# Fitting an antibody to the β-strand face of an EssD-like domain

An exposed β-sheet poses an awkward chemical problem: hydrophobic side chains lie among charged ones, and a binder has to cover the former without burying the latter unpaired. Here the surface belonged to a Type VII secretion system protein EssD-like domain-containing protein from Gammaproteobacteria, and the binder was an antibody Fv. All structures and binding changes were computed, with nothing measured at the bench.

Target: MDNGEDLKPVVAGSKGNWSRTLNNKTPKANTTFKVKSGNHTHLYHTDSRGRVNKVEGQLDLNKMDRNRYQQKDVGKLENATGDDGGHLIASTLGGAGDRINIVPQASTLNRGDWKAMEDHLRKELKAGKTVSVKIDVGYPNGNTKRPNKFFVTATIDGVIKTYPFRQ

Starting design: VH: QVQLVQSGSELKKPGASVKVSCKASGYTFTSYLMHWVRQAPGQGLEWMGWIHTGTGKPTYADDFKGRFVFSLDTSVSTAYLQISSLKAEDTAVYYCARWGGISYDTAYWGQGTLVTVSS VL: DIVMTQSPLSLPVTPGEPASISCKSSQSRRLSPNLELLRAWYLQKPGQSPQLLIYWDSDRESGVPDRFSGSGSGTDFTLKISRVEAEDVGVYYCKQSGLPAAFGQGTKLEIK

Modelled complex:
Amino acid sequence: MDNGEDLKPVVAGSKGNWSRTLNNKTPKANTTFKVKSGNHTHLYHTDSRGRVNKVEGQLDLNKMDRNRYQQKDVGKLENATGDDGGHLIASTLGGAGDRINIVPQASTLNRGDWKAMEDHLRKELKAGKTVSVKIDVGYPNGNTKRPNKFFVTATIDGVIKTYPFRQ
Amino acid sequence: QVQLVQSGSELKKPGASVKVSCKASGYTFTSYLMHWVRQAPGQGLEWMGWIHTGTGKPTYADDFKGRFVFSLDTSVSTAYLQISSLKAEDTAVYYCARWGGISYDTAYWGQGTLVTVSS
Amino acid sequence: DIVMTQSPLSLPVTPGEPASISCKSSQSRRLSPNLELLRAWYLQKPGQSPQLLIYWDSDRESGVPDRFSGSGSGTDFTLKISRVEAEDVGVYYCKQSGLPAAFGQGTKLEIK
């Protein structure tokens, strides 16, 4: 019995050193992935179809490398014009660059109001505040890998701010 | 299966205190907000506020700042509502409700606790 | 604070007929065009806790029959029941979630 491997965080990847576990096109279903990203551990949860439906963790200003190949691949998954491979936790907020942290996201959302949220959270971190998030990811019925809803709960020095998005 | 089970009804005199419990099961208690809602006899639903189950930090609606205190015991997945200096107008059914997740609305409610304040 | 105003407050309906309940918020707080108003409908049957019917304006909660539908725009949103059944009796509340949350006054639906 060696449950130490099951409890040990997987380190977020970097240029030239991407984790197989975190860059799997078909993540294990109903699983919590513990991801060491800079100075914090982020938790990624998958649903019964292996899709990430919740991410939680403390943010910081560590800039993470991005897996550009995986980002481009995810942006093309649903053959929808105008999708980006969107990071759930931004690479500039300590988010892993690995596929586990990337979803198909409308470019108008990713580059618009989602970015505005990230800019606000970054400003709070620069002001020395503690910021953590819980990101709930919703999917339509069926097998699509494209979310249709995001609900972000940010806790900023103990004060909650919420961001419900639809795409 | 998600359940919220509240403590039993209370009969109190004005000036006393009461503590209502709400025990959660079937989910990770600290991942979802807990809300309290009041319903006076024959009246509608009133949102009282909520408590962040991860941090223990409460937020109260304006009419409920003061005598109403939310608290937690995360070791037993339980939220509490304490009302001090009870008044006759505090007579009501008090509900806990789980809030959060992708719907961000209360899909799960406790059965309610009747608090009656009379001389 | 946000005030939610329901209309009508009393709704007698013949079984099998449609019903419609409207709700207006005193003000929407939107941070941006992509942020959704978190609006919901609840049914409280006699002697029971409230139950969620509709969330995010139009999404049905699991187990809710498809004769219930929700819609909305701006400060207005509506619950429709395409064919009222005897089991639909109770008080319907609209709600705007967020911080702060607010409930409407309720609409009592009764069978004529």
């Amino acid at each position: 019995m060696d449950n130490g491997e099951d409890l040990k965080p997987v380190v977020a990847g970097s240029k030239g050193n991407w984790s197989r576990t975190l860059n799997n096109k078909t993540p294990k279903a109903n699983t919590t992935f513990k991801v060491k990203s800079g100075n914090h551990t982020h938790l990624y949860h998958t649903d019964s179809r292996g899709r990430v439906n919740k991410v939680e963790g403390q943010l910081d200003l560590n800039k993470m490398d991005r897996n550009r190949y995986q980002q481009k691949d995810v942006g093309k998954l649903e053959n929808a014009t105008g999708d980006d491979g969107g990071h759930l936790i931004a690479s500039t907020l300590g988010g892993a660059g690995d596929r586990i942290n990337i979803v198909p996201q409308a470019s108008t959302l990713n580059r618009g109001d989602w970015k505005a949220m990230e800019d606000h959270l970054r400003k709070e971190l620069k002001a020395g505040k503690t910021v953590s998030v819980k990101i709930d990811v919703g999917y339509p019925n069926g097998n699509t890998k494209r979310p249709n809803k995001f609900f972000v709960t940010a806790t900023i020095d103990g004060v909650i701010k919420t961001y419900p998005f639809r795409q | 299966q998600v359940q919220l089970v509240q403590s039993g009804s209370e009969l109190k005199k004005p000036g006393a205190s009461v503590k209502v419990s709400c025990k959660a099961s079937g989910y990770t208690f600290t991942s979802y907000l807990m809300h309290w809602v009041r319903q006076a006899p024959g009246q509608g639903l009133e949102w009282m506020g909520w408590i962040h189950t991860g941090t223990g930090k409460p937020t109260y609606a304006d009419d409920f700042k003061g005598r109403f205190v939310f608290s937690l015991d995360t070791s037993v997945s339980t939220a509490y509502l304490q009302i001090s200096s009870l008044k006759a107008e505090d007579t009501a059914v008090y509900y806990c409700a789980r809030w959060g997740g992708i719907s961000y609305d209360t899909a799960y409610w406790g059965q309610g606790t009747l608090v009656t304040v009379s001389s | 604070d946000i005030v939610m105003t329901q209309s009508p407050l009393s709704l007698p309906v013949t079984p099998g007929e449609p019903a419609s309940i409207s709700c207006k918020s005193s003000q929407s707080r939107r941070l941006s065009p992509n942020l959704e108003l978190l609006r919901a409908w609840y049914l409280q049957k006699p002697g029971q806790s409230p139950q969620l019917l509709i969330y995010w304006d139009s999404d049905r909660e699991s187990g809710v029959p498809d004769r219930f539908s929700g819609s909305g725009s701006g400060t207005d949103f509506t619950l429709k029941i395409s064919r009222v059944e005897a089991e639909d009796v109770g008080v319907y509340y609209c709600k705007q979630s967020g911080l702060p949350a607010a409930f409407g006054q309720g609409t009592k639906l009764e069978i004529k």

Numbering is sequential along each chain. Antibody residues are labelled heavy-chain or light-chain; all others are the target's.

## Candidate 1

Heavy-chain L33M+I102A came with light-chain S32N. The leucine had rested on target I160, the CDR-H3 isoleucine had spanned D136, V137, G138, K149 and F150, and the serine had no steady partner. The predicted loss was large, and no reliable pose emerged. Trimming the isoleucine plausibly removed important packing.

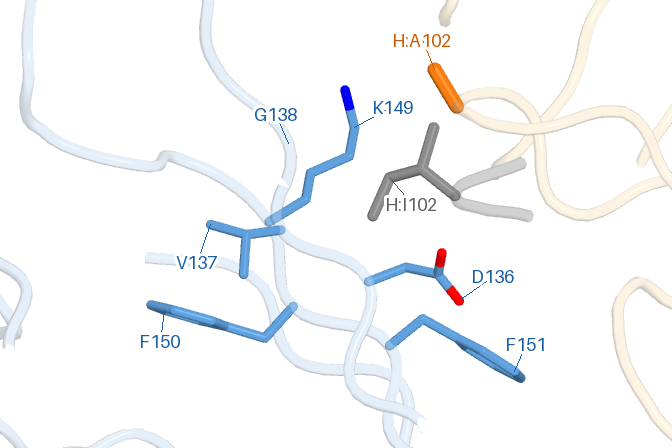
Heavy-chain I102A overlaid on the earlier pose near D136–G138 and K149–F151, with the old side chain gray, the new orange and target residues blue. The close-ups each come from a single predicted structure, whose polar contacts are dashed; the description keeps to bonds found in a majority of the models.

## Candidate 2

Heavy-chain Y104W joined light-chain E36I+W56E. The tyrosine had covered F151 and T162, the glutamate had grazed P164, and the CDR-L2 tryptophan had lain across K149 and P164–R166. The modelled interface deteriorated. Heavy-chain W104 kept both partners, and light-chain I36 engaged P164 and R166. Light-chain E56 formed salt bridges with K149 and R166, which perhaps could not repay the lost aromatic packing.

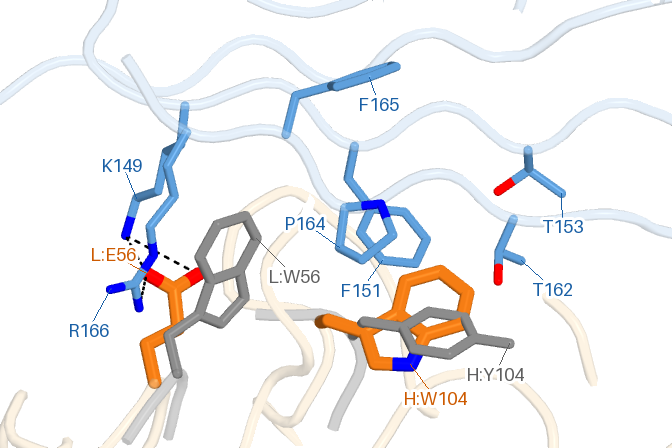
Light-chain W56E and heavy-chain Y104W beside K149, F151, T162 and P164–R166.

## Candidate 3

Heavy-chain K57N+Y104H replaced a lysine against G158 and the tyrosine against F151 and T162, while light-chain S32F replaced an unengaged serine. Predicted binding was essentially unchanged. The asparagine hydrogen-bonded to the G158 backbone, the histidine kept only F151, and the phenylalanine found no lasting contact. Small gains and losses may have cancelled.

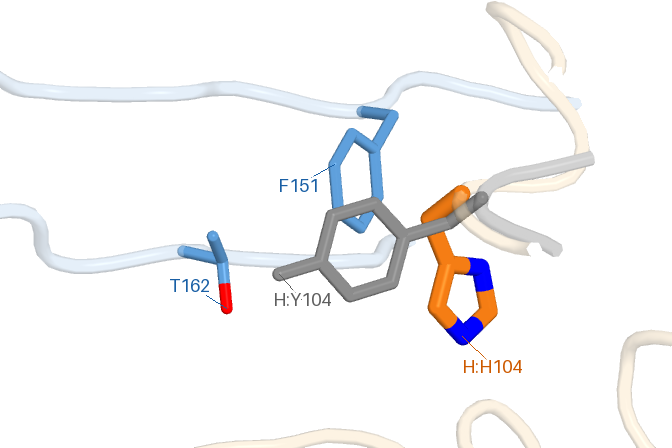
Heavy-chain Y104H beside F151 and T162.

## Candidate 4

Heavy-chain T55R+G101D altered residues that had only brushed the target, the first at T155 and the second at K134, D136 and F151. Light-chain L38Y replaced a leucine on P164. This was computed to be strongly unfavorable, leaving the pose uncertain. The aspartate may have repelled D136, or the tyrosine crowded P164.

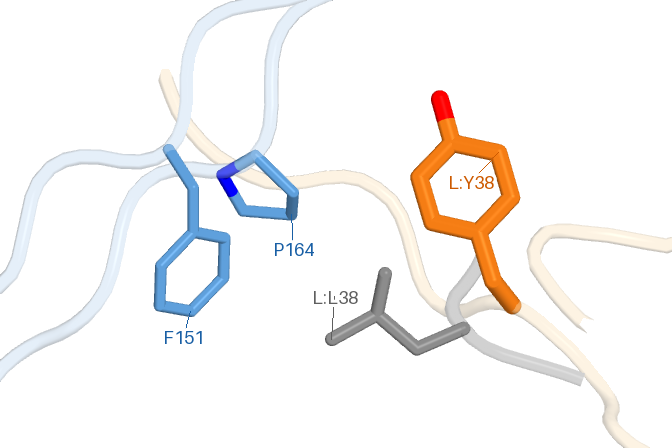
Light-chain L38Y overlaid on the earlier pose near F151 and P164.

## Candidate 5

Light-chain L38Y returned with heavy-chain Y104P, changing the contacts with P164 and with F151 and T162, respectively. A much weaker binder was expected, and its placement was unresolved. Proline may have distorted CDR-H3, though the shared tyrosine swap was also suspect.

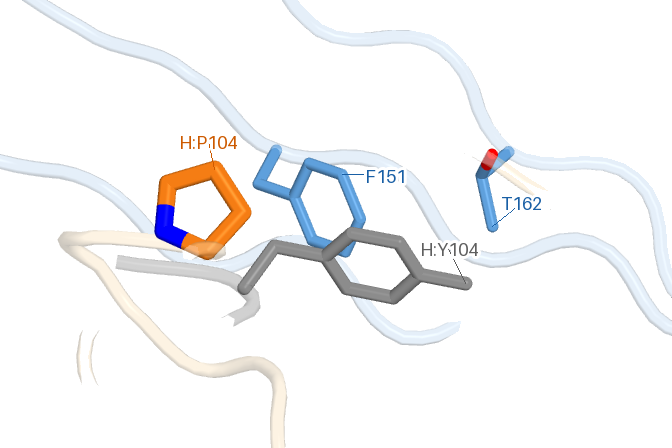
Heavy-chain Y104P with F151 and T162.

## Candidate 6

Heavy-chain I102N and light-chain W56Y changed the two residues flanking K149, one also covering D136–G138, the other P164–R166. The pair was predicted to impair binding severely and gave no dependable pose. A polar amide and a smaller ring probably supplied too little hydrophobic surface.

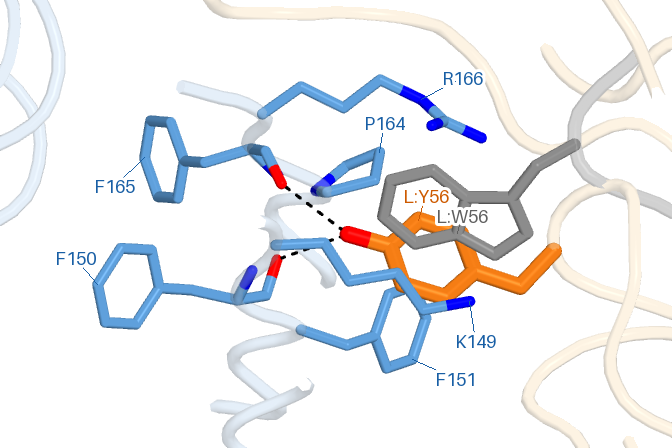
Light-chain W56Y with K149–F151 and P164–R166.

## Candidate 7

Heavy-chain S31D, at the fringe of K54 and K134, accompanied light-chain S32G+N34D. Of that CDR-L1 pair, only the asparagine had held the target, packing against D113 with a backbone hydrogen bond. A large predicted loss followed, without a settled pose. Placing a carboxylate beside D113 was a likely cost.

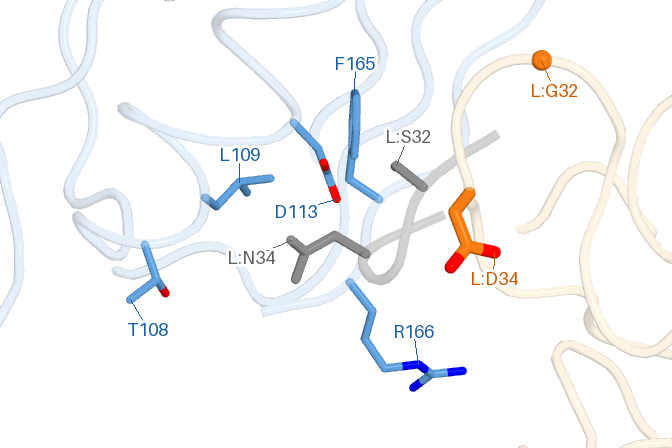
Light-chain S32G+N34D overlaid on the earlier pose near L109, D113 and R166.

## Candidate 8

Two leucines were swapped: heavy-chain L33A over I160, and light-chain L35Y over P164 and F165. The result was computed to be highly unfavorable. No trustworthy pose remained, but alanine could have left a gap and tyrosine could have fitted poorly.

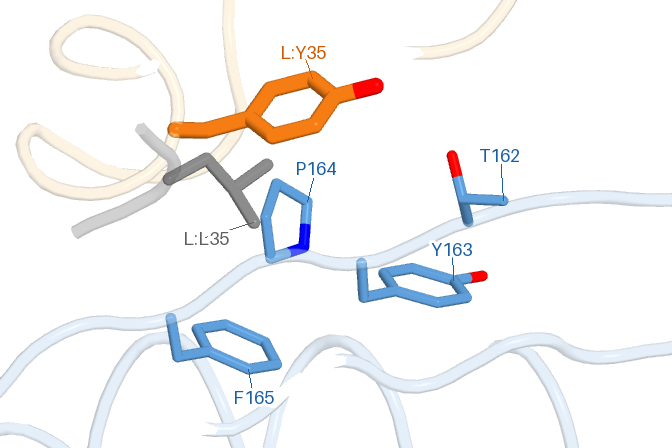
Light-chain L35Y beside T162–F165.

## Candidate 9

Heavy-chain L33V shortened the contact with I160, while light-chain E36T+W56Q replaced the glutamate near P164 and the tryptophan across K149 and P164–R166. This was expected to be a far weaker binder, with no clear docking position. Reduced nonpolar surface on both chains was a reasonable explanation.

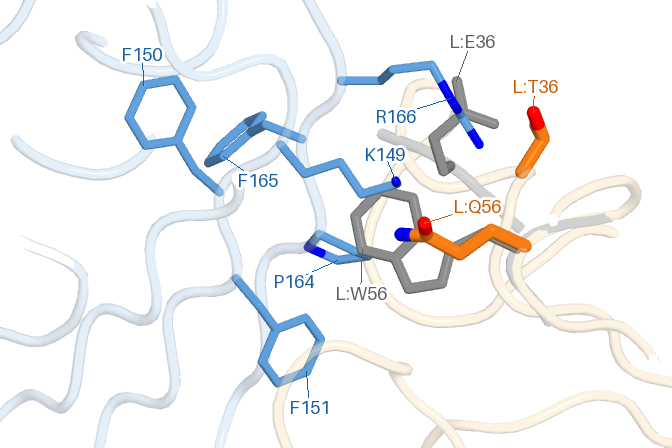
Light-chain E36T+W56Q overlaid on the earlier pose near K149–F151 and P164–R166.

## Candidate 10

Heavy-chain Y104K replaced the ring on F151 and T162, and light-chain L38I reshaped the side chain on P164. Predicted binding fell sharply, and the pose became uncertain. A charge beside F151 or altered branching against P164 might have been responsible.

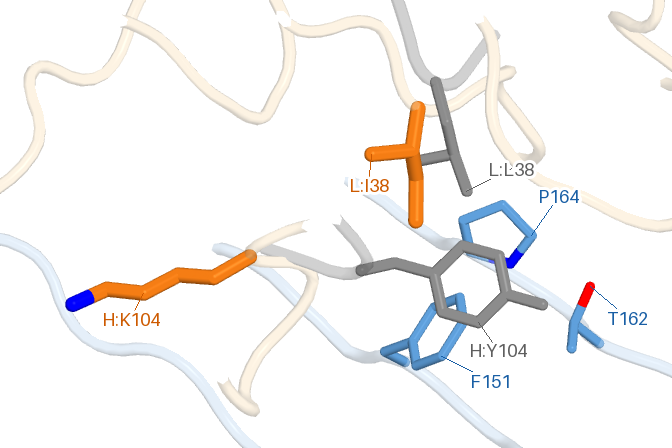
Light-chain L38I and heavy-chain Y104K with F151, T162 and P164.

## Candidate 11

Heavy-chain T106N and light-chain G98D changed CDR3 residues that had no steady target contact. The modelled interface improved, and this replaced the starting sequence as the best design so far. Neither new residue engaged the target, but heavy-chain I102 gained F151 and light-chain E36 settled against P164. The effect was presumably indirect, through loop conformation.

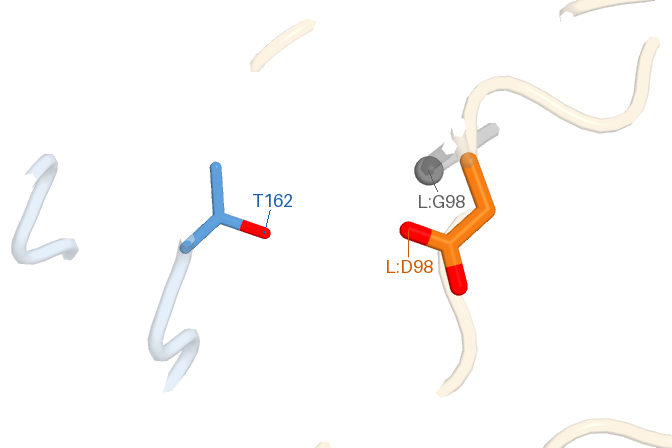
Light-chain G98D with T162.

## Candidate 12

Next came light-chain L35I+E36K+Y55I. The leucine had covered Y163–F165, the glutamate had bonded to the P164 backbone and paired with R166, and the framework tyrosine had hydrogen-bonded to K149. The predicted loss was large. Light-chain I35 touched D113 and F165, but all three polar links disappeared. Repulsion between the new lysine and R166 probably contributed.

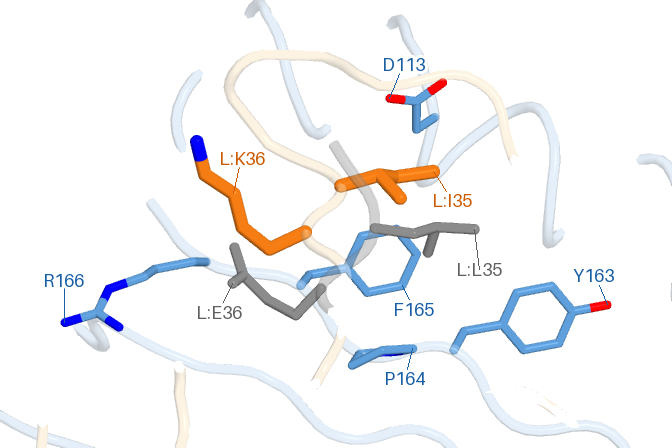
Light-chain L35I+E36K beside D113 and Y163–R166.

## Candidate 13

Heavy-chain G101R replaced the glycine skimming K134, D136 and F151, and light-chain E36F replaced the acidic partner of R166. The modelled interface deteriorated badly. The arginine paired with D136 and bonded to the N53 and V137 backbones, while the phenylalanine kept the P164 backbone bond. Losing the R166 salt bridge, along with heavy-chain hydrogen bonds to E56 and K54, apparently outweighed the gains.

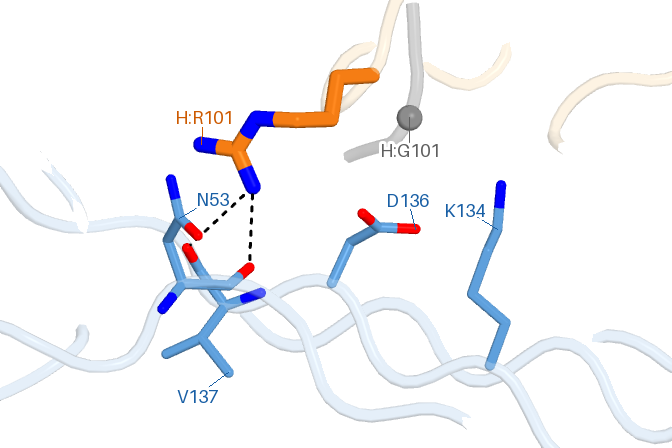
Heavy-chain G101R among N53, K134, D136 and V137.

## Candidate 14

Heavy-chain Y104G was combined with light-chain L35M+D57A. The tyrosine had lain on F151 and T162 and the leucine on Y163–F165, while the aspartate had no regular partner. The predicted gain was large, and all three swaps were carried forward.

The glycine barely reached F151, the methionine lay against Y163 and F165, and the alanine stayed unengaged. Heavy-chain W99 now covered F151 and T162, and light-chain L99 reached I160. Removing the tyrosine may have let these neighbors approach the sheet, although no swap was tested alone.

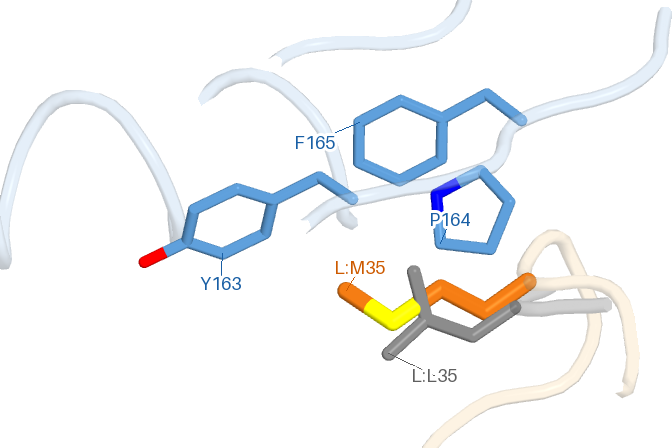
Light-chain L35M beside Y163, P164 and F165.

## Candidate 15

Heavy-chain S31H replaced a serine bonded to E56 and K134. Light-chain M35Y+L38E replaced the methionine on Y163 and F165 and the leucine on F151 and P164. The set was predicted to impair binding. Histidine preserved both hydrogen bonds, but neither new light-chain residue held the target, which pointed to lost hydrophobic packing.

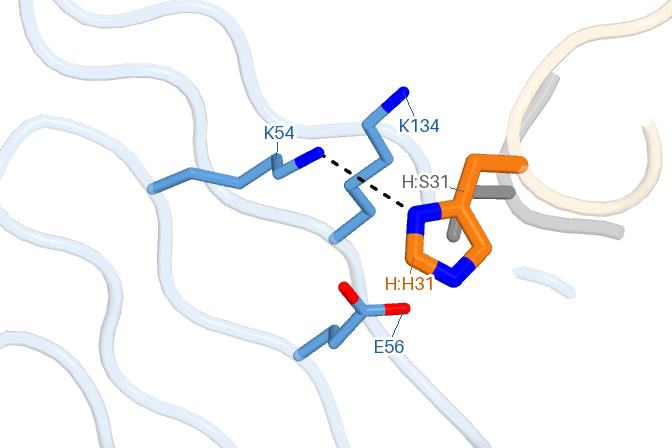
Heavy-chain S31H with K54, E56 and K134.

## Candidate 16

Heavy-chain W99N replaced the ring over F151, T153 and T162, and light-chain S32Y replaced a serine now hydrogen-bonded to D113. Computed binding held about level, so the best design so far stayed. The asparagine lost contact, while the tyrosine lay against D113, A116, M117 and Y163, possibly compensating.

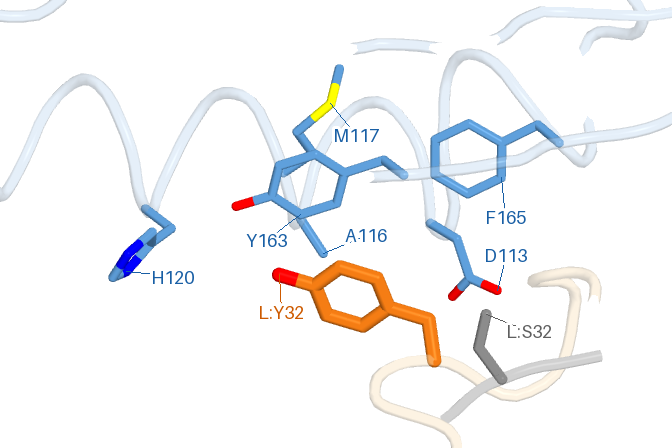
Light-chain S32Y among D113, A116, M117 and Y163.

## Candidate 17

Heavy-chain G104N, at the edge of F151, came with light-chain L31I+L38P. The first leucine had been unengaged, and the second had covered F151 and P164. A much weaker binder was expected. The asparagine touched F151, but neither new light-chain residue made steady contact, light-chain W56 left F151, and light-chain L99 left I160. Proline may have disturbed CDR-L1, or asparagine displaced its neighbors.

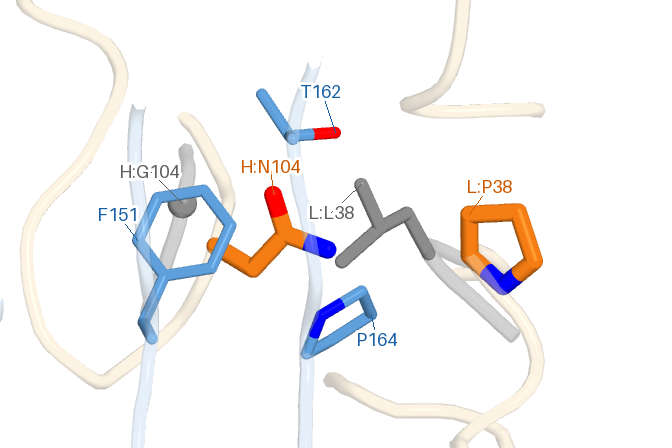
Light-chain L38P and heavy-chain G104N with F151, T162 and P164.

## What this target wants

The overall best was candidate 14, carrying heavy-chain Y104G+T106N and light-chain L35M+D57A+G98D. Its interface was confidently modelled, and it was expected to bind far more strongly than the starting design.

Final design: VH: QVQLVQSGSELKKPGASVKVSCKASGYTFTSYLMHWVRQAPGQGLEWMGWIHTGTGKPTYADDFKGRFVFSLDTSVSTAYLQISSLKAEDTAVYYCARWGGISGDNAYWGQGTLVTVSS VL: DIVMTQSPLSLPVTPGEPASISCKSSQSRRLSPNMELLRAWYLQKPGQSPQLLIYWASDRESGVPDRFSGSGSGTDFTLKISRVEAEDVGVYYCKQSDLPAAFGQGTKLEIK

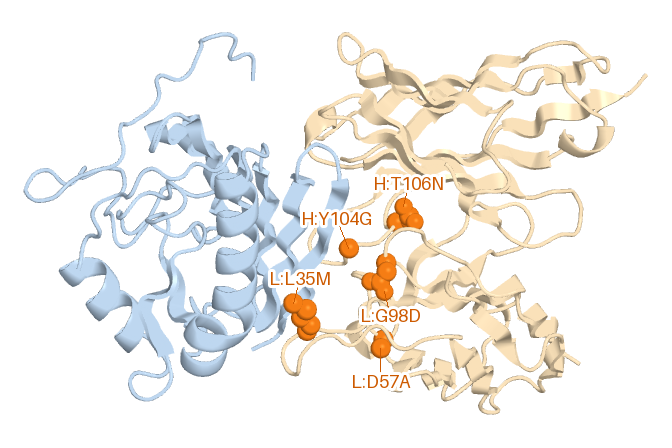
The final complex, with the target pale blue, the binder pale orange and changed side chains as orange spheres.

The predictions favored hydrophobic cover across the strands. Heavy-chain L33 and light-chain L99 supplied aliphatic packing on I160, and heavy-chain I102 did so at D136–G138, K149 and F150. Light-chain M35 and L38, with aromatic light-chain W56, covered the patch formed by F151 and Y163–F165. Glycine at heavy-chain 104 suited this arrangement, while heavy-chain W99 was replaceable when light-chain S32Y came with it.

Around that core, they favored complementary polar groups: acidic light-chain E36 and D59 facing R166 and K149, and hydrogen bonds from heavy-chain S31 to E56, heavy-chain H52 to T155, light-chain N34 to D113 and light-chain Y55 to K149.

They disfavored combinations that replaced heavy-chain L33 or I102, replaced light-chain E36, L38 or W56, charged heavy-chain position 101, or put tyrosine at light-chain 35 or an acid beside D113. Because swaps always came in groups, each of these preferences remained an inference.